The nanobody covers a mixed surface on a sulfurtransferase from Bacillaceae: a loop rich in acidic residues, a short strand with aliphatic side chains, and a helical stretch bearing aromatic and charged groups. It meets this surface through CDR2 and CDR3, with help from CDR1 and the framework.

Target sequence: MKGIHCIKKNKLKDSTIIVLDIRDYNETSKYPEDYTLNIPLAYLKRFYMEIPQGKIHVIAEDNLELNLGLRFLIKKGFTINSFELTKYPCTVNQKKRMLDHGV

Starting nanobody: EVQLLESGGGEVQPGGSLRLSCAASGFTISSYWMSWYRQAPGKQREWVSTITRGGRTYYAESVKGRFTISRDNAKNTLYLQMSSLRAEDTAVYYCAASEPNRWILEGVKYWGQGTLVTVKP

Predicted starting complex, target first:
Amino acid sequence: MKGIHCIKKNKLKDSTIIVLDIRDYNETSKYPEDYTLNIPLAYLKRFYMEIPQGKIHVIAEDNLELNLGLRFLIKKGFTINSFELTKYPCTVNQKKRMLDHGV
Amino acid sequence: EVQLLESGGGEVQPGGSLRLSCAASGFTISSYWMSWYRQAPGKQREWVSTITRGGRTYYAESVKGRFTISRDNAKNTLYLQMSSLRAEDTAVYYCAASEPNRWILEGVKYWGQGTLVTVKP
């Protein structure tokens, strides 16, 4: 698997990247940004075919949620560009953990 | 009373075009993400296209380049322009409204009744 890096969505330079938030609806704003698609992790198995084709930026709450989401999406053939965690800032430690897990 | 009423379905030859309309009443479509879904006989309902509140559009890979979603907020109406139609596009087409960012079937708040599109073999 290719290395996947942490970045905040507002620093993405490529506007064709699909921003996918896999957090539960309880964790997201009622009036979110107009370019973020929210499909909770629990719904991915049923609804992944509703994700547009393209490079994906994944938003998750924590590493457990992220790793489960990434493993599912990669298994289904999606190309993952990057990720971010809402509980933690992007740091060198976050990049190292992702690389160590083979994602 | 909230309603979504689809129209514009019919029979068409392969390679032909149709324009579907979905008139909304009882709510303002500009406050929602609006989508088209379709269901062929014996198959699960599948997502076709979505337009966000800000006008960003998304398409299923199977229709990208052939279908165009649009809306007229003043008429409170959603459209789907379908071109280069194929036999596999035969289905009942449904208009759907969801809360922003939640267009998947679980997040759909209002459904239309559907309009039939038949592409003759």
């Amino acid at each position: 698997m290719k290395g996947i890096h942490c970045i905040k969505k507002n620093k993405l330079k490529d506007s064709t990247i699909i921003v996918l938030d896999i957090r539960d609806y309880n964790e997201t704003s009622k009036y979110p940004e107009d370019y973020t698609l929210n499909i909770p992790l629990a719904y991915l198995k049923r609804f992944y075919m509703e994700i547009p084709q393209g490079k994906i930026h994944v938003i998750a709450e924590d590493n457990l949620e992220l790793n489960l989401g990434l493993r599912f999406l990669i298994k289904k053939g999606f190309t993952i560009n990057s990720f971010e965690l809402t509980k933690y800032p992007c740091t060198v430690n976050q990049k190292k953990r992702m690389l160590d897990h083979g994602v | 009373e909230v309603q979504l009423l689809e129209s514009g379905g019919g029979e068409v030859q392969p390679g032909g075009s149709l324009r579907l309309s979905c008139a909304a009443s009882g709510f303002t479509i500009s406050s929602y993400w609006m989508s088209w879904y379709r269901q062929a006989p014996g198959k699960q309902r599948e997502w076709v296209s979505t337009i966000t509140r800000g006008g960003r559009t998304y398409y299923a890979e199977s229709v990208k380049g052939r279908f165009t979603i649009s809306r007229d907020n003043a008429k409170n109406t959603l459209y789907l322009q379908m071109s280069s139609l194929r036999a596999e596009d035969t289905a009942v087409y449904y208009c759907a409204a969801s809360e922003p960012n939640r267009w998947i079937l679980e997040g759909v708040k209002y459904w239309g009744q559907g309009t039939l599109v038949t592409v003759k073999p």

All structures and outcomes here are computed, so experiments might show something different. Numbering runs sequentially along each chain and follows no antibody scheme. Every substitution is made in the nanobody, and each mutant is built on and compared with the incumbent, the best design so far.

## Mutant 1

Problem: Arg56 in CDR2 rests against target Tyr35. Trp103 in CDR3 contacts target Leu37, Glu50 and Pro52, hydrogen-bonding to the glutamate. What does R56Y/W103R do?

Solution: The mutant is inferior by the score and has no reliable docked position. Arginine may be a poor replacement for a large ring among partly nonpolar neighbours, though either substitution could be responsible.

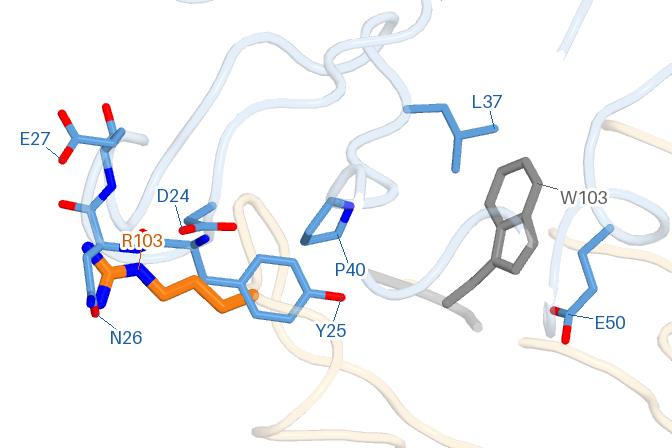
W103R is overlaid on the earlier pose, with the old side chain gray, the new one orange, and target residues including Leu37 and Glu50 blue. Each close-up shows one of several predicted models, with close polar atoms joined by dashes; the text counts only contacts that most of the models share.

## Mutant 2

Problem: The backbone of CDR2's Gly54 hydrogen-bonds to target Asp34, while CDR3's Leu105 leans on target Phe47. How does G54Y/L105I fare?

Solution: Predicted affinity falls, and the binding geometry becomes uncertain. Added bulk at 54 or altered branching at 105 could disturb the fit.

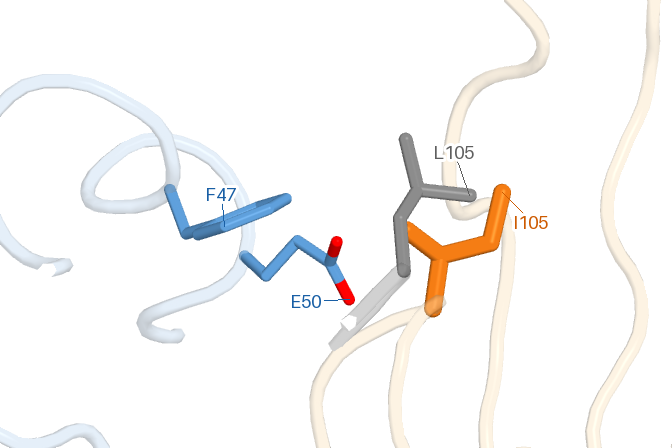
L105I is shown with target Phe47 and Glu50.

## Mutant 3

Problem: W103N puts a small amide in place of the ring touching target Leu37, Glu50 and Pro52. What follows?

Solution: It underperforms in silico, with no dependable placement. Asparagine can donate a hydrogen bond, but probably cannot replace tryptophan's broad packing surface.

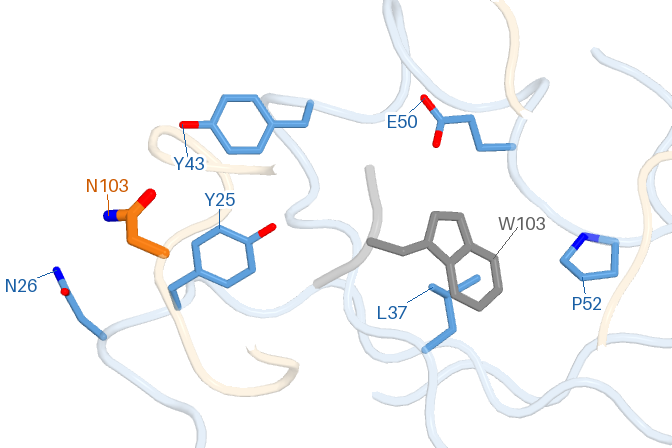
W103N is overlaid on the earlier pose near target Leu37, Glu50 and Pro52.

## Mutant 4

Problem: Binder Gly54 bonds to target Asp34 through its backbone. CDR3's Asn101 touches target Pro32 and bonds to the backbone of target Thr36. What comes of G54S/N101G?

Solution: The modelled interface improves, making this the incumbent. Ser54 keeps the backbone bond and adds a side-chain hydrogen bond to Asp34. Gly101 pairs backbone to backbone with target Asn38, while framework Glu61 loses contact with target Gln53. Either new bond could explain the gain.

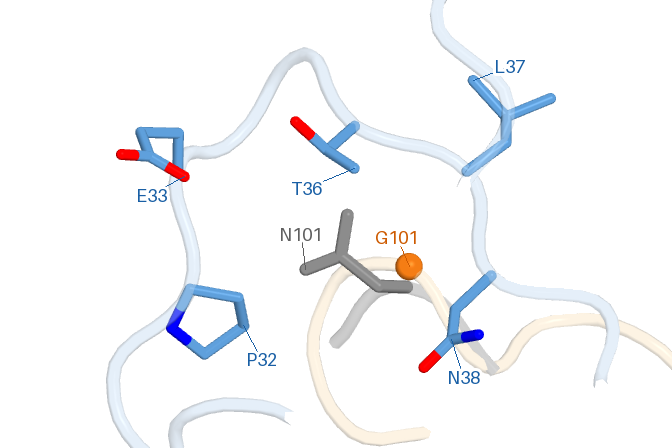
N101G appears with target Pro32, Thr36 and Asn38.

## Mutant 5

Problem: Binder Arg56 now only grazes target Tyr35. Does R56Y alone matter?

Solution: Predicted affinity falls sharply, and no convincing complex emerges. So slight a contact does not explain so large a loss.

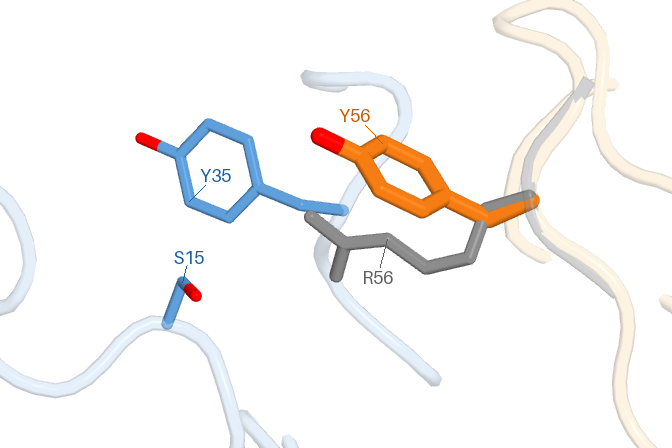
R56Y is overlaid on the earlier pose beside target Ser15 and Tyr35.

## Mutant 6

Problem: CDR3's Arg102 lies against target Tyr25, hydrogen-bonding to its backbone and to target Thr28. Binder Leu105 touches target Phe47. What happens with two aromatics, R102Y/L105F?

Solution: The mutant is far inferior by the score and cannot be placed reliably. Tyrosine may fail to reproduce arginine's bonds, or phenylalanine may crowd the helix.

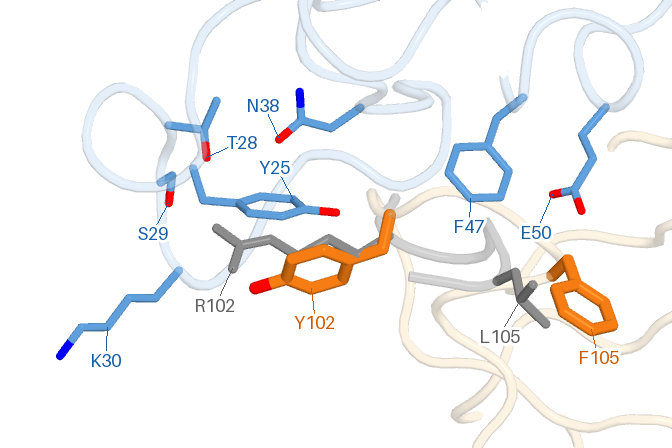
R102Y/L105F is drawn with target Tyr25, Thr28 and Phe47.

## Mutant 7

Problem: CDR3's Ile104 nestles among target Ile39, Tyr43 and Phe47. How does its isomer do in I104L?

Solution: The modelled interface deteriorates. Leu104 keeps Ile39 and Phe47 but loses Tyr43, and binder Leu105 comes away from Phe47. This hydrophobic patch appears sensitive to where a side chain branches.

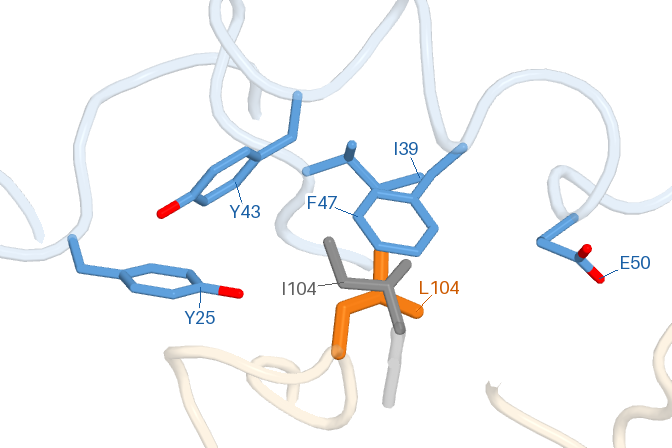
I104L is shown among target Ile39, Tyr43 and Phe47.

## Mutant 8

Problem: Binder Ser54 bonds to target Asp34 through backbone and hydroxyl, and binder Arg56 brushes target Tyr35. What is the effect of S54Y/R56G?

Solution: It underperforms badly in silico, leaving the docking unresolved. Losing serine's bond may hurt, as may removing a positive charge near the acidic loop.

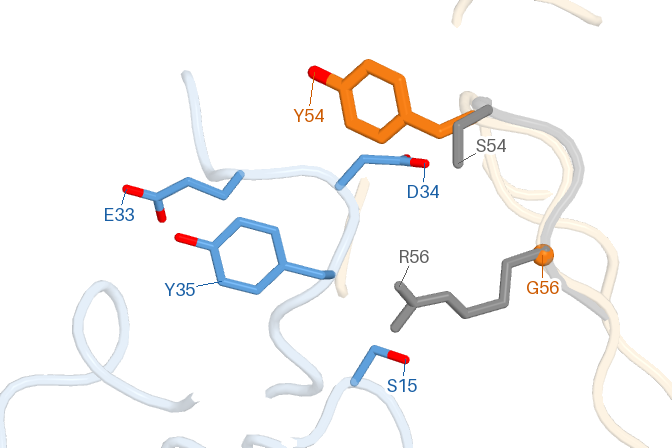
S54Y/R56G is overlaid on the earlier pose near target Asp34 and Tyr35.

## Mutant 9

Problem: S54K/I104F enlarges both the serine bonded to target Asp34 and the isoleucine against target Ile39, Tyr43 and Phe47. Which way does the prediction move?

Solution: Predicted affinity falls. Lys54 keeps the backbone bond and rests on Asp34, but makes no side-chain hydrogen bond. Phe104 retains isoleucine's partners and adds target Tyr25 and Pro40. Wider contact need not mean a better design, although the lost bond could be masking a useful ring.

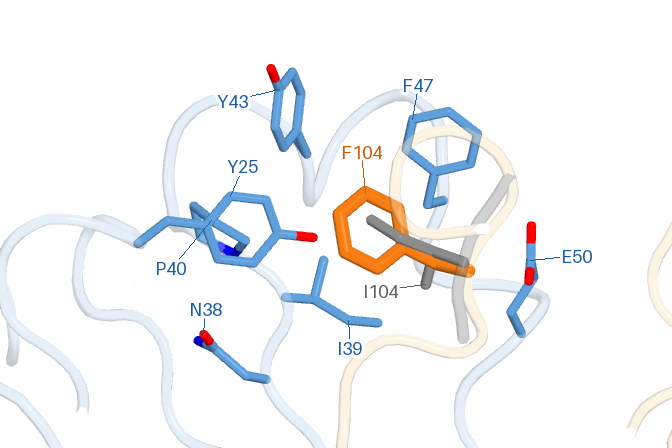
I104F appears with target Tyr25, Ile39, Pro40, Tyr43 and Phe47.

## Mutant 10

Problem: Binder Gly101 pairs with the backbone of target Asn38, and its neighbour Arg102 engages target Tyr25 and Thr28. What does G101N/R102G bring?

Solution: The score marks it as far inferior, and its position is uncertain. The starting design accommodates Asn101, so suspicion falls on the missing arginine, though this pair cannot prove it.

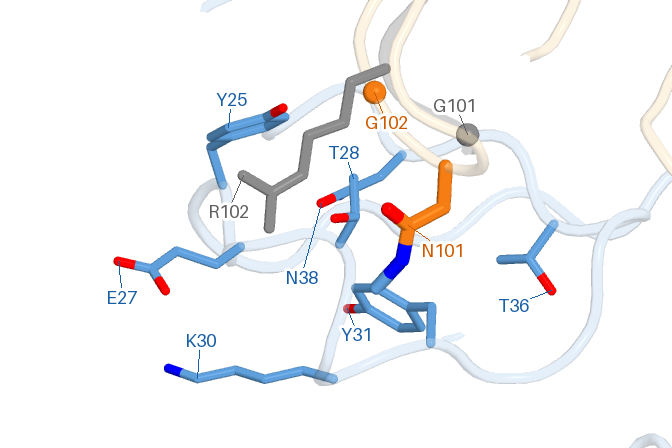
G101N/R102G is shown with target Tyr25, Thr28 and Asn38.

## Mutant 11

Problem: G101H adds a ring to the residue whose backbone bonds to target Asn38. What results?

Solution: Predicted affinity falls steeply, with no trustworthy binding geometry. Histidine probably obstructs the close approach of the two backbones.

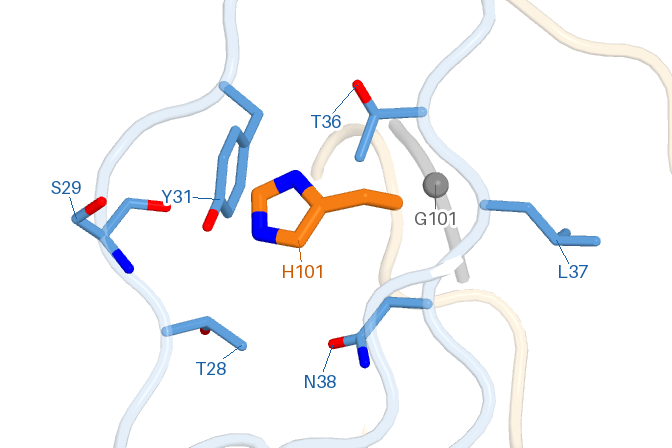
G101H is drawn near target Tyr31, Thr36 and Asn38.

## Mutant 12

Problem: Binder Gly101 bonds to target Asn38. CDR3's Glu106 contacts target Tyr43 and Phe47 and forms a salt bridge with target Arg46. How does the more hydrophobic G101L/E106I compare?

Solution: It underperforms heavily in silico and finds no clear placement. Isoleucine cannot form the salt bridge, and leucine may hinder the backbone pairing.

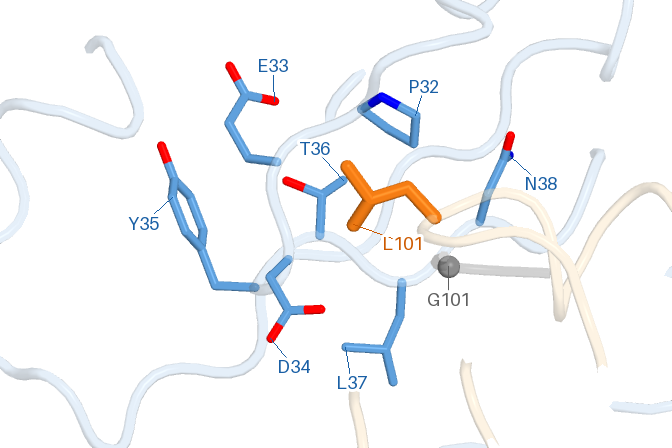
G101L is overlaid on the earlier pose by target Thr36, Leu37 and Asn38.

## Mutant 13

Problem: S54V/I104L removes the hydroxyl bonded to target Asp34 and reshapes the side chain against target Ile39, Tyr43 and Phe47. What is the outcome?

Solution: This mutant is far inferior by the score, without a credible docked arrangement. I104L alone costs less, suggesting that valine adds harm, perhaps through the missing hydrogen bond.

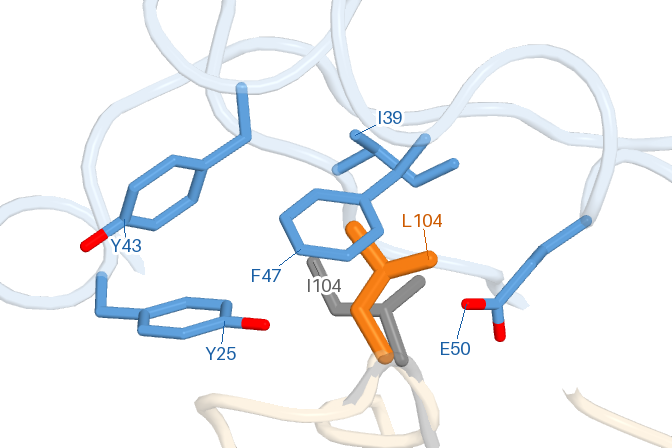
I104L is overlaid on the earlier pose among target Ile39, Tyr43 and Phe47.

## Mutant 14

Problem: CDR2's Thr52 hydrogen-bonds to target Asp34, and binder Arg102 to target Tyr25 and Thr28. What does T52R/R102Y do?

Solution: The modelled interface deteriorates severely, and its contacts cannot be assigned. Despite its complementary charge, Arg52 may be too long for threonine's place. Tyr102 could equally be at fault.

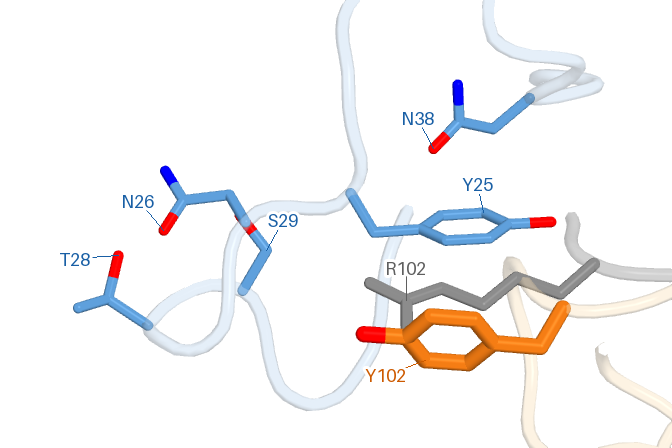
R102Y appears beside target Tyr25 and Thr28.

## Mutant 15

Problem: Binder Leu105 leans on target Phe47. What happens when L105S makes it small and polar?

Solution: The mutant outperforms the incumbent in silico and replaces it. Ser105 hydrogen-bonds to target Glu50 through both backbone and side chain. Binder Trp33 and Arg56 gain contact with target Tyr35, and binder Glu61 with target Gln53, while binder Arg102 loses its hydrogen bonds. The new interactions apparently outweigh those given up.

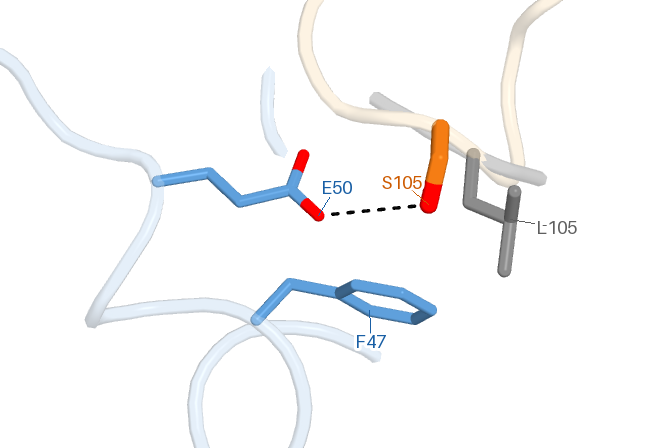
L105S is shown with target Phe47 and Glu50.

## Mutant 16

Problem: Binder Thr52 bonds to target Asp34. Binder Trp103 now touches target Leu37, Ile39 and Pro52 and bonds to the target backbone at Asn38 and Glu50. How does T52Y/W103D fare?

Solution: Predicted affinity falls a long way, and no reliable complex forms. Aspartate would sacrifice packing and bring negative charge near Glu50, while tyrosine may crowd Asp34.

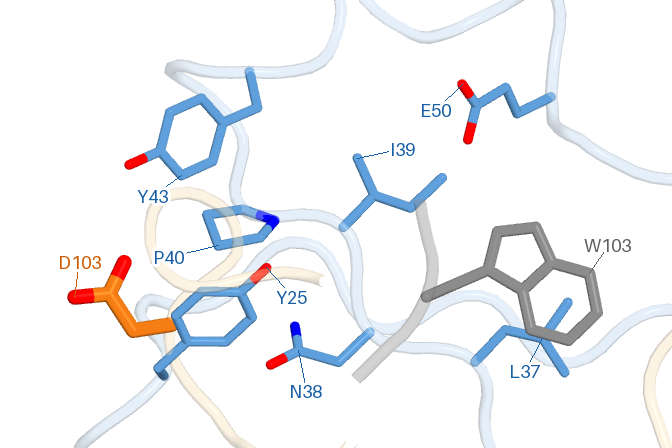
W103D is overlaid on the earlier pose near target Leu37, Ile39 and Glu50.

## Mutant 17

Problem: In CDR3, Glu106 now touches target Tyr43 and Phe47 without a salt bridge, and Gly107 scarcely reaches target Tyr25. What follows from E106D/G107A?

Solution: It is superior by the score and becomes the incumbent. Asp106 gives up Tyr43, keeps Phe47 and forms a salt bridge with target Arg46, while Ala107 settles against Tyr25. The shorter acid, the added methyl group or both may help.

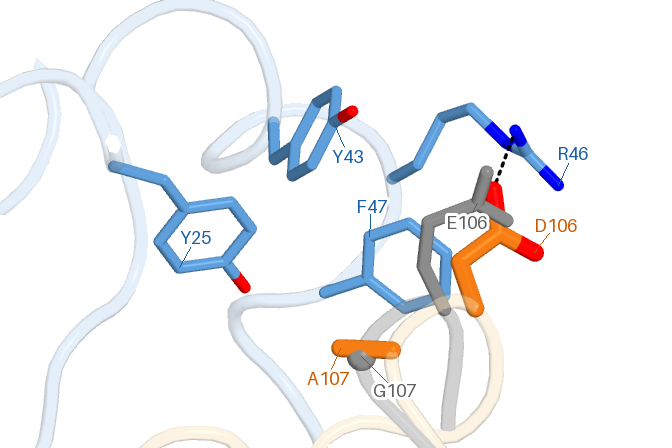
E106D/G107A is drawn with target Tyr25, Tyr43, Arg46 and Phe47.

## Mutant 18

Problem: CDR2's Arg53 bonds to the backbone of target Pro32 and holds target Asp34 by a salt bridge and a backbone hydrogen bond. Binder Trp103 contacts target Leu37, Ile39 and Glu50. What does R53M/W103N yield?

Solution: The modelled interface deteriorates greatly, with no dependable geometry. W103N is already unfavorable in the starting design, and losing the salt bridge plausibly adds to the cost.

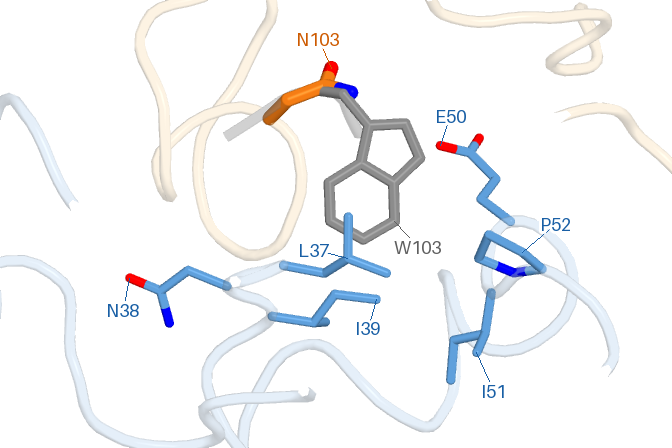
W103N is overlaid on the earlier pose beside target Leu37, Ile39 and Glu50.

## Mutant 19

Problem: G101D introduces a short acid where the binder's backbone pairs with target Asn38. How does it compare?

Solution: It underperforms by a wide margin in silico. Asp101 only skims target Ser29 and Asn38, and the backbone bond is gone. Its bulk or charge probably keeps the chains apart.

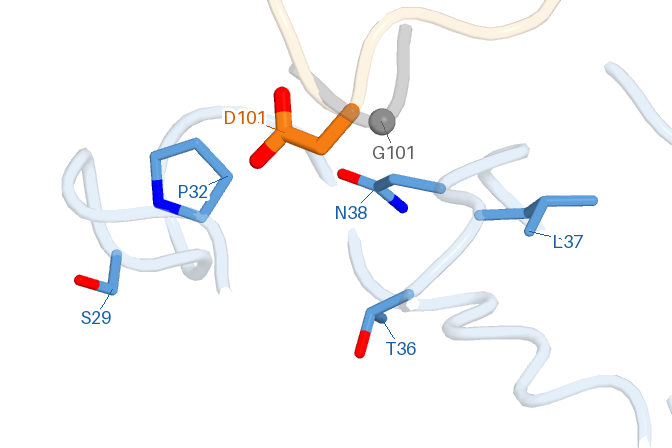
G101D appears with target Ser29 and Asn38.

## The best design and what the target wants

Mutant 17 is the best overall. It carries G54S/N101G/L105S/E106D/G107A, is far superior to the start by the score, and has a confidently predicted interface.

Final nanobody: EVQLLESGGGEVQPGGSLRLSCAASGFTISSYWMSWYRQAPGKQREWVSTITRSGRTYYAESVKGRFTISRDNAKNTLYLQMSSLRAEDTAVYYCAASEPGRWISDAVKYWGQGTLVTVKP

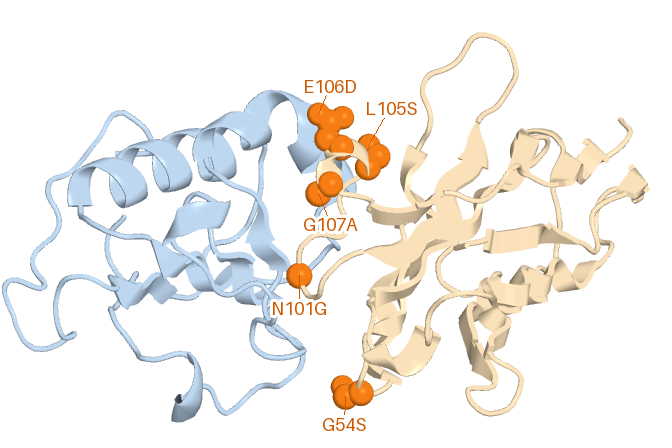
The final complex shows the target in pale blue and the binder in pale orange, with side chains that differ from the start as orange spheres.

Around target Asp34, the predictions favor hydrogen-bond donors: binder Trp33, Thr52, Arg53 and Ser54, with Arg53 also supplying a positive charge. At the target's strand they favor glycine at binder position 101, paired with the backbone of target Asn38. Binder Trp103 and Ile104 provide the hydrophobic centre, a broad ring and a β-branched chain that together cover target Leu37, Ile39, Tyr43 and Phe47.

Beside that centre, short polar side chains are preferred: Ser105 for target Glu50 and Asp106 for target Arg46. Binder Ala107 and Arg102 both rest on target Tyr25, and the arginine's hydrogen bonds are present again in the final model.

The predictions most directly disfavor asparagine at binder position 103, histidine or aspartate at 101, leucine at 104 and tyrosine at 56. Replacing Thr52, Arg53 or Arg102, or going larger than serine at 54, also looks unfavorable, though that evidence comes only from paired substitutions.